The target is an NADH dehydrogenase from Cyperoideae, or possibly one domain of it, and the binder is a 118-residue nanobody.

Target sequence: MAWRGNLSKGIKELRFLFCQTSPASSQTRDFVIKNYADLKTKNPKLPILIRECSGVEPQIWARYDMGVERCVRLDGLTAEQINAKLEEMAKAG

Starting nanobody: QVQLVQSGGGLVQAGGSLRLSCAASVRLGSIFLMGWYRQAPGKQRELVADIFDNGIINYADSGKGRFTISRDNAKNTVYLQMNRLKPEDTAVYYCHAAVLSREGEEAWGQGTQVTVSS

Here is the predicted structure of the unmutated complex.
Amino acid sequence: MAWRGNLSKGIKELRFLFCQTSPASSQTRDFVIKNYADLKTKNPKLPILIRECSGVEPQIWARYDMGVERCVRLDGLTAEQINAKLEEMAKAG
Amino acid sequence: QVQLVQSGGGLVQAGGSLRLSCAASVRLGSIFLMGWYRQAPGKQRELVADIFDNGIINYADSGKGRFTISRDNAKNTVYLQMNRLKPEDTAVYYCHAAVLSREGEEAWGQGTQVTVSS
């Protein structure tokens, strides 16, 4: 439940990539719209970046200590499943 | 690098109104979301309102019905109109933006004090 407040313990930067108009990105865009404020409120110093690339498959990138990065592909996932993937990324740190 | 410059704020009696302004150094059309957060002493920073590039607006319950967020693309400025202010609204208010780009950027404004006297 409180895992969102611990994002910044392991994750140094979080990036969402998606296409603004692609149907494949609609669930990712909806997730960000609905959840960005909560993530930012609980992790005010954690950079949470929104990157737009035309035609790109929706993705989350997390940067950890020592420059280690992890990518999770989001195509085909619901907003609820995207939330579960973000929780997994938070615990991987 | 995006910069956010806040103006407005100050001291007002309960029941009064204030309008906060946040001017962006880039066109608002390149900004995915802008929002207002507030932080009272000893409390967690909390959302007040945000507005997305597609026009979706979210309001926190604490100000719903009293606060209105709006944007003026010609002035690259987002506003928070705060009406019927209460002492509980006393806080430092921060503007925030996430810029939509290939690199992505986010920024916080410098903060402005709002004090509501009873």

The target site comprises a helical face (I33, Y36, A37, K40, T41), a loop (P44, L46, P47) and strand residues (F18 and I48 through C53). The starting nanobody meets it with its three CDR loops and part of its framework. Numbering is sequential along each chain and follows no antibody scheme. All structures and binding outcomes described here come from computation, and none has been measured.

## Mutant 1: L33I

Taken on its own, L33I is predicted to favor binding. This CDR1 residue rests against target Y36 as either leucine or isoleucine, while binder I56 loses contact with target I33. The contacts do not explain the gain, though a β-branched side chain may steady the local backbone. The mutant becomes the current lead.

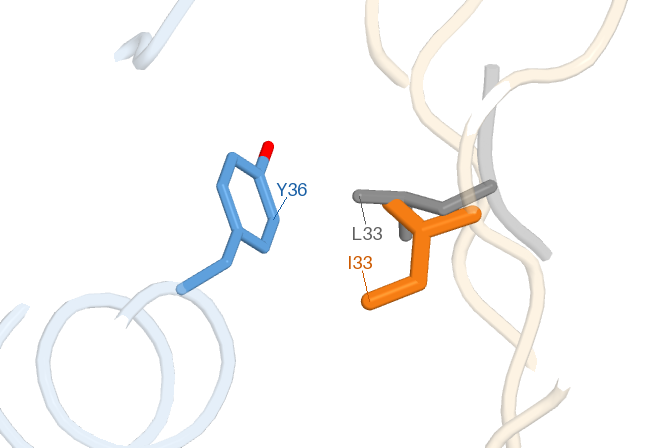
L33I beside target Y36, with the old side chain in gray, the new one in orange and target residues in blue. Here and below, any dashes link polar atoms that lie close in one sampled model; some don't hold up in repeat predictions, and the text doesn't count them.

## Mutant 2: R102S

The R102S variant is expected to bind about as well as the current lead. Arginine and serine alike only graze target R51 and E52, suggesting that the long, charged side chain contributes little at this CDR3 position. The substitution is not retained.

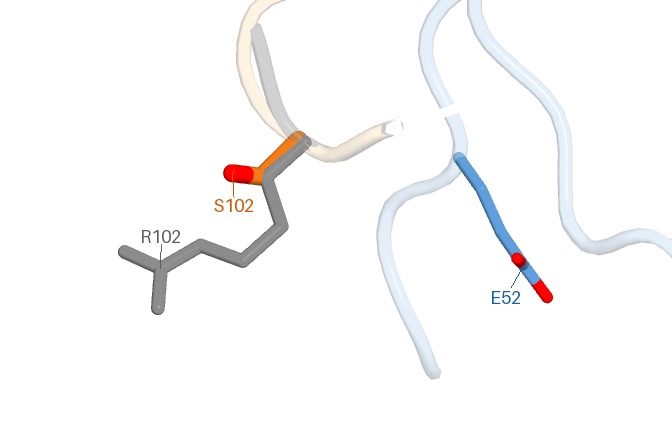
R102S near target E52.

## Mutant 3: H96W and G104Y

With H96W and G104Y, predicted binding is greatly worsened. In the current lead's CDR3, H96 lies against target Y36 and K40, and G104 skims target L49, I50 and R51. The mutant cannot be placed reliably on the target. Either larger ring could crowd the interface, but their effects cannot be separated, and both are dropped.

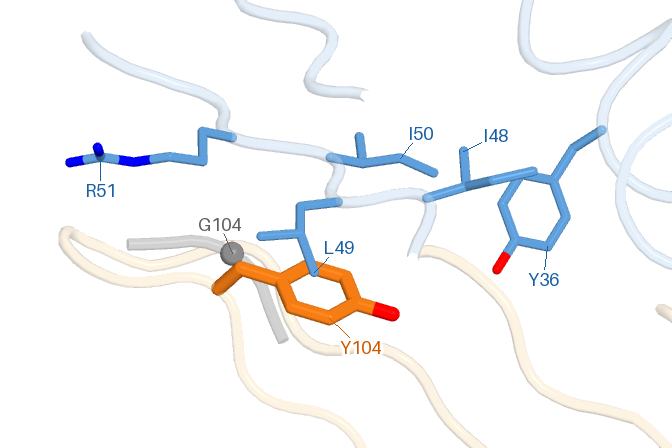
G104Y with target Y36 and I48 through R51.

## Mutant 4: F32L

Carrying F32L, the binder is predicted to engage the target less readily. The CDR1 phenylalanine spans a hydrophobic patch formed by target F18, V32, I33 and I50, whereas leucine keeps only I50. The smaller side chain apparently cannot cover the same surface, and F32 stays.

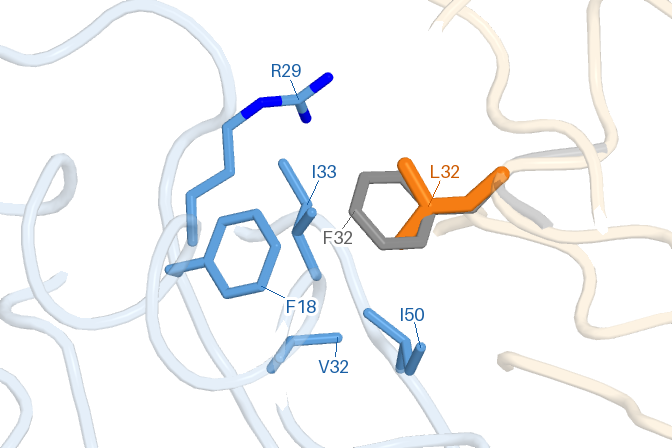
F32L among target F18, R29, V32, I33 and I50.

## Mutant 5: D53K

Following D53K, the modelled complex is about equally stable. The CDR2 aspartate makes only marginal contact with target Q20, while lysine lies against it and forms a hydrogen bond. Such a bond may gain little over bonding to water, especially if it immobilizes a flexible side chain. The current lead is unchanged.

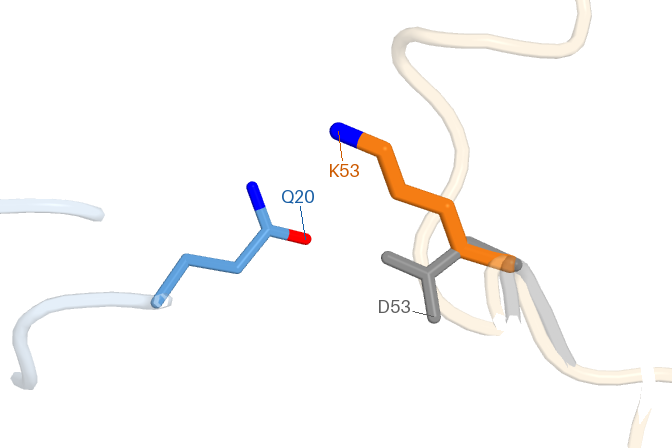
D53K beside target Q20.

## Mutant 6: V99R and E106V

Taken together, V99R and E106V are predicted to strongly disfavor binding. CDR3 position 99 remains at the fringe of target I50. At position 106, glutamate's salt bridge to target K40 disappears, and valine instead lies against target P47 and L49. Binder H96 gains a hydrogen bond to target Y36, but binder E103 loses its backbone bond to target R51, and framework Y37 and W108 lose contacts. The missing salt bridge is a plausible cause, although neither substitution is isolated. Both are discarded.

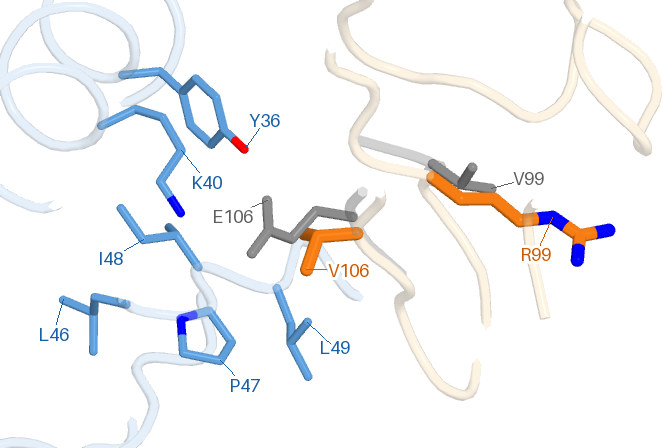
E106V and V99R, with target Y36, K40 and L46 through L49.

## Mutant 7: G104S

The G104S variant is expected to bind far worse. Where glycine only skims the target strand, serine hydrogen-bonds to the backbone of target I50 and presses against R51. However, neighboring binder E103 loses its backbone bond to target R51. CDR3 may need glycine's small size or unusual backbone freedom here, so that even an added hydrogen bond is a poor trade. G104 is kept.

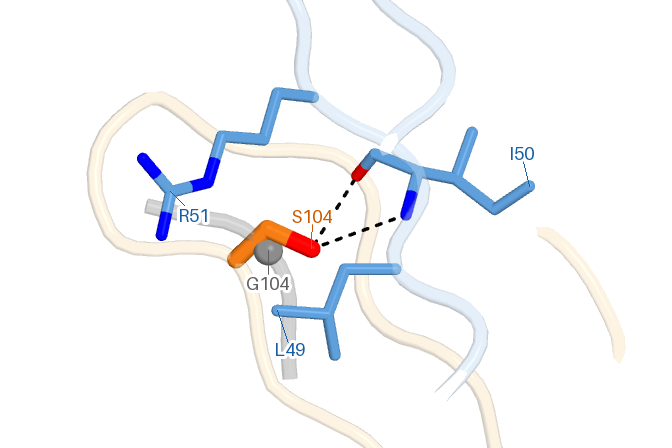
G104S beside target L49, I50 and R51.

## Mutant 8: S101R

With S101R, predicted binding is sharply worsened. Binder S101 pairs backbone to backbone with target E52, whereas arginine only brushes target I50, R51 and E52. New contacts from binder F32, I56 and E106 do not compensate. Although arginine could in principle complement E52's charge, its bulk probably keeps the two backbones apart. Serine stays.

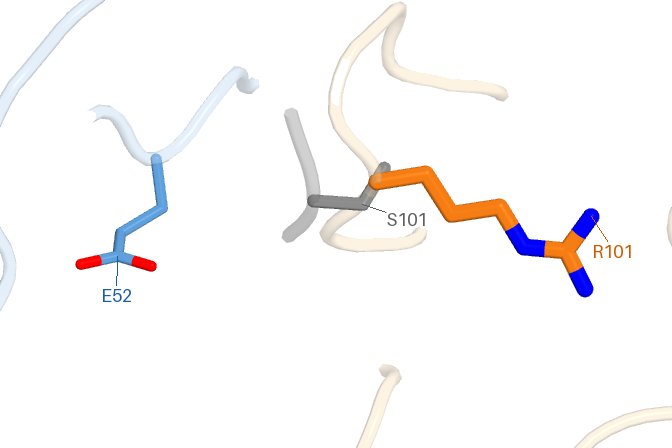
S101R near target E52.

## Mutant 9: F52R and L100I

Carrying F52R and L100I, the binder is predicted to engage the target more readily. In CDR2, arginine preserves phenylalanine's contact with target I33. In CDR3, isoleucine keeps leucine's contacts with target F18, Q20, I50 and E52 but leaves R51, and binder S101 gains a backbone pairing with target I50. Isoleucine's preference for extended backbones could encourage this pairing, but neither substitution can be credited alone. Both enter the current lead.

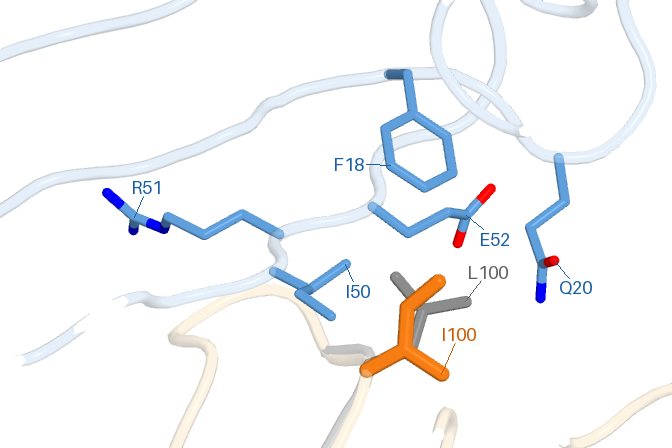
L100I among target F18, Q20, I50, R51 and E52.

## Mutant 10: I100D

Following I100D, the modelled complex is much less stable. Aspartate gives up isoleucine's contacts with target F18, Q20 and I50. It hydrogen-bonds to the backbone of target E52 but brings a like charge close to that residue, as binder D53 now does too. Binder S101 loses its pairing with target I50 and E52. Lost hydrophobic contact and charge repulsion probably both contribute, and I100 is retained.

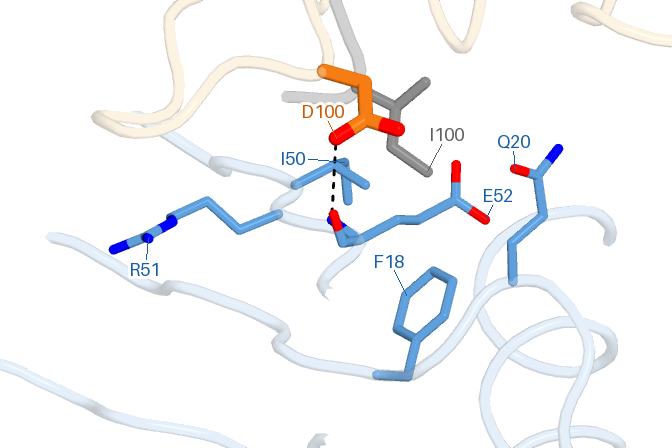
I100D among target F18, Q20, I50, R51 and E52.

## Mutant 11: S101W

Taken on its own, S101W is predicted to strongly disfavor binding. Serine's backbone pairing with target I50 and E52 vanishes, and tryptophan makes no lasting contact. Adjacent binder I100 also pulls away from target F18 and Q20. As with arginine, a large side chain seems incompatible with close approach to the strand, and it is not adopted.

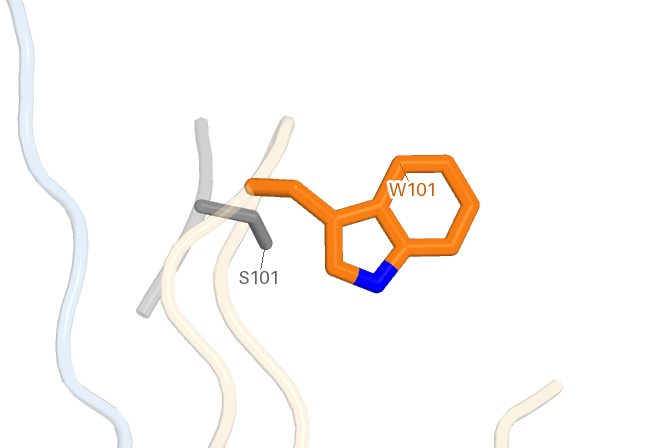
S101W, with no target residue close enough to be drawn.

## Mutant 12: I100L and E106L

The variant combining I100L and E106L is expected to bind far worse. No dependable binding geometry emerges to compare with I100's contacts on the target strands or E106's salt bridge to target K40. Earlier leads accommodate L100, so suspicion falls on E106L, although it is not tested alone. Neither substitution is kept.

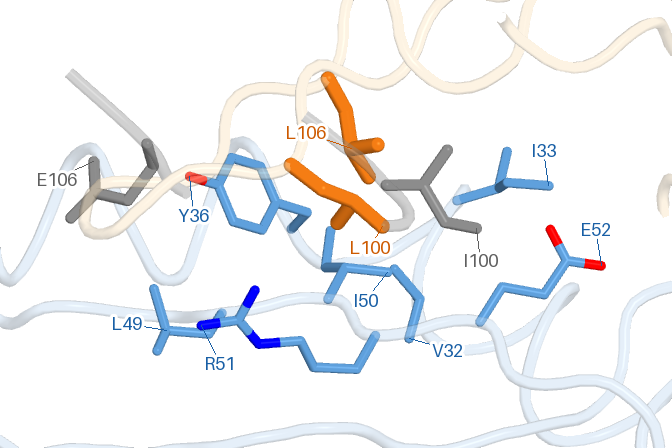
I100L and E106L, with target V32, I33, Y36 and L49 through E52.

## Mutant 13: A98F

With A98F, predicted binding is greatly worsened. The methyl group of A98 in CDR3 sits against target Y36, and with phenylalanine there the binder's placement becomes uncertain. The space probably fits a small side chain but not a ring, so alanine remains.

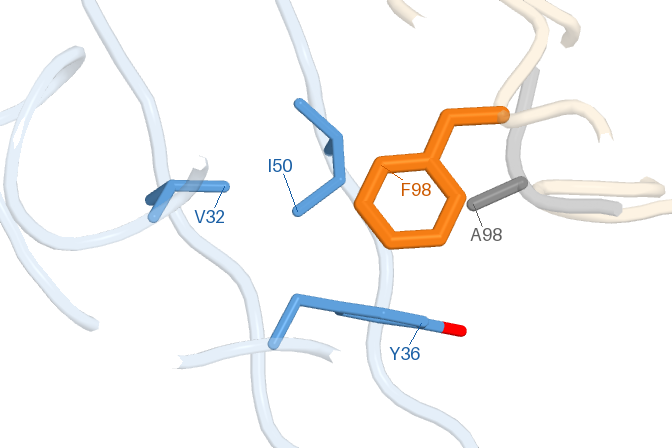
A98F with target V32, Y36 and I50.

## Mutant 14: V99F and S101V

Carrying V99F and S101V, the binder is predicted to engage the target much less readily. Position 99 still only grazes target I50. Valine at 101 keeps the backbone pairing with target E52 but loses that with I50, while framework Y37 gains contact with target A37. The result fits a preference for serine at 101, although V99F may share responsibility. Both are dropped.

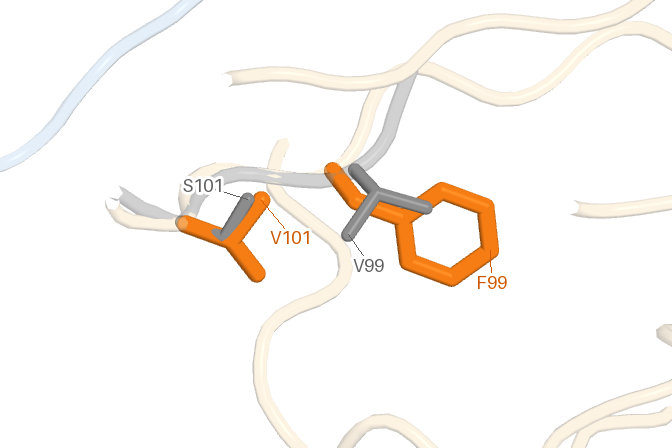
S101V and V99F, with no target residue close enough to be drawn.

## Mutant 15: E103S

Following E103S, the modelled complex is about as stable as before. The CDR3 glutamate lies at the margin of target L49 and R51, and serine forms a backbone hydrogen bond to R51. That bond requires no particular side chain, and the glutamate's charge appears dispensable. The current lead stands.

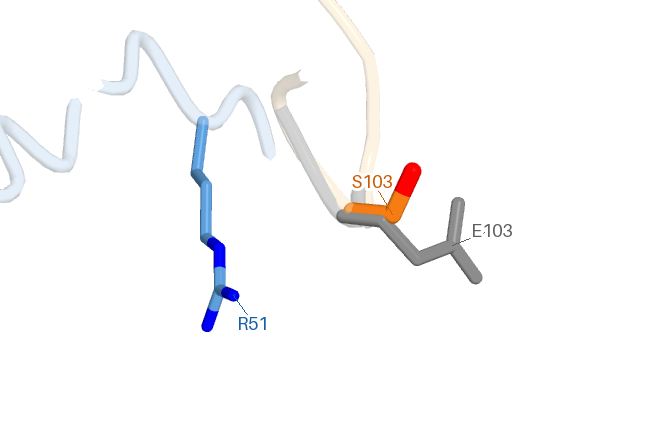
E103S beside target R51.

## Mutant 16: F32I

Taken on its own, F32I is predicted to strongly disfavor binding. Phenylalanine sits firmly against target V32, I33 and I50, all of which isoleucine scarcely reaches. Binder Y37, L47 and R52 also lose their contacts with the target helix. Together with F32L, this suggests that the patch needs the ring's reach and breadth as well as its hydrophobicity. F32 is kept.

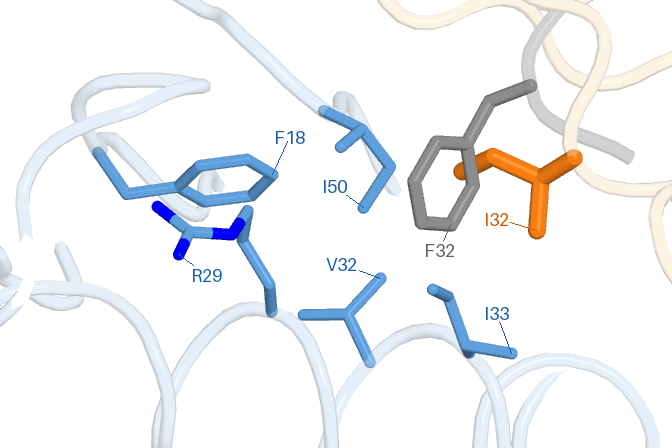
F32I among target F18, R29, V32, I33 and I50.

## Mutant 17: E103D

The E103D variant is expected to bind about the same as the current lead. Aspartate, like glutamate, makes only glancing contact with target L49 and R51. This agrees with E103S in suggesting a tolerant position, and the substitution is not carried forward.

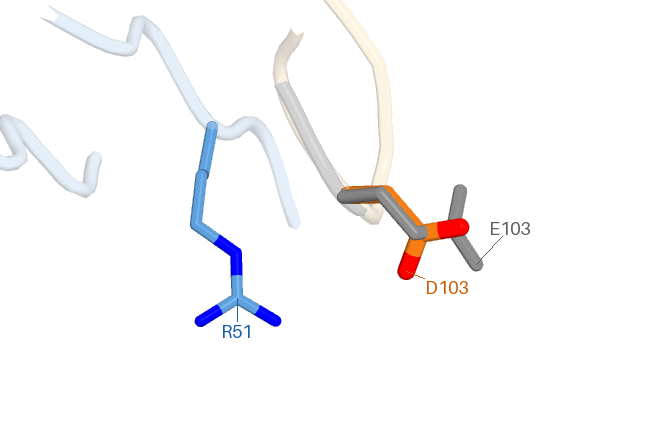
E103D near target R51.

## Mutant 18: R102P

With R102P, predicted binding is improved. Both residues make a backbone hydrogen bond to target R51. Elsewhere, binder F32 trades target V32 for Y36, framework Y37 and R45 meet target P44, and contacts from binder Y37 and L47 to target T41 and A37, respectively, are lost. Since serine here is neutral in an earlier lead, removing arginine is unlikely to be the whole explanation. Proline may hold CDR3 in a shape suited to the strand. This mutant becomes the current lead.

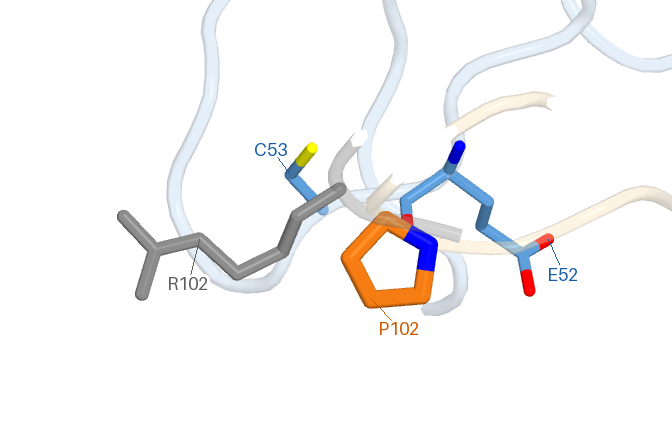
R102P near target E52 and C53.

## Mutant 19: A98T and E106A

Carrying A98T and E106A, the binder is predicted to engage the target much less readily. It shifts position, and residue 98 leaves target Y36 for faint contact with target G55 and E57. Alanine at 106 loses both the salt bridge to target K40 and a hydrogen bond to the backbone of target I48. Binder F32 loses target Y36, and binder Y37 and R45 lose target P44. Crowding at 98 or loss of the charged anchor could each be responsible, and both substitutions are discarded.

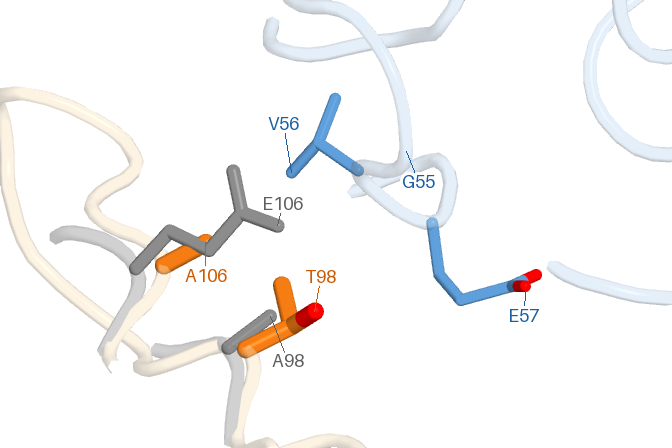
E106A and A98T near target G55, V56 and E57, with the old binder laid onto the new pose.

## The final design and what the target favors

Mutant 18 is the best design overall, combining L33I, F52R, L100I and R102P. Its predicted binding is far better than that of the starting nanobody, and its interface is modelled with confidence.

Final nanobody: QVQLVQSGGGLVQAGGSLRLSCAASVRLGSIFIMGWYRQAPGKQRELVADIRDNGIINYADSGKGRFTISRDNAKNTVYLQMNRLKPEDTAVYYCHAAVISPEGEEAWGQGTQVTVSS

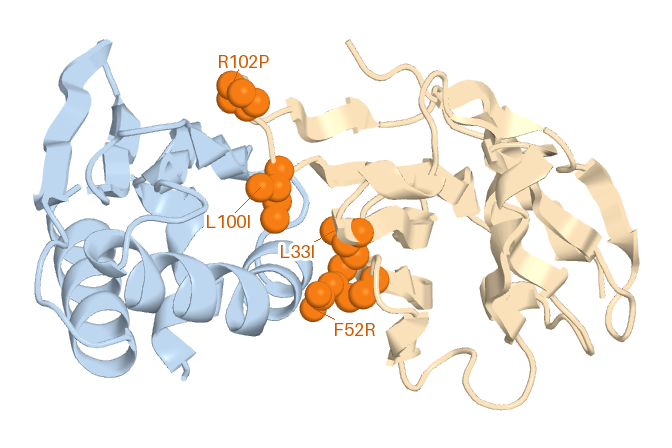
The final complex, with the target in pale blue, the binder in pale orange and side chains that differ from the start as orange spheres.

Along the target strand, the predictions favor a CDR3 that lies close enough to bond through its backbone to I50, R51 and E52. In the binder, this means a hydrophobic residue such as isoleucine at 100, a small serine at 101, proline at 102 and glycine at 104. Binder positions 53 and 103 tolerate the alternatives tried.

Between strand and helix, the predictions favor an aromatic ring at binder position 32, covering target I33, Y36 and I50. Target Y36 is further enclosed by binder I33, H96 and a small A98, while framework Y37, R45 and L47 meet target P44 and T41. Target K40 appears to want an acidic partner at binder position 106. Every mutant lacking E106 is predicted to bind far worse, though each also carries a second substitution.

The predictions disfavor replacing the ring at binder position 32 with an aliphatic side chain, adding bulk at 98, 101 or 104, and placing an acid at 100 beside target E52. An added hydrogen bond is not enough to improve predicted binding, particularly when it comes at the expense of existing backbone bonds to the strand.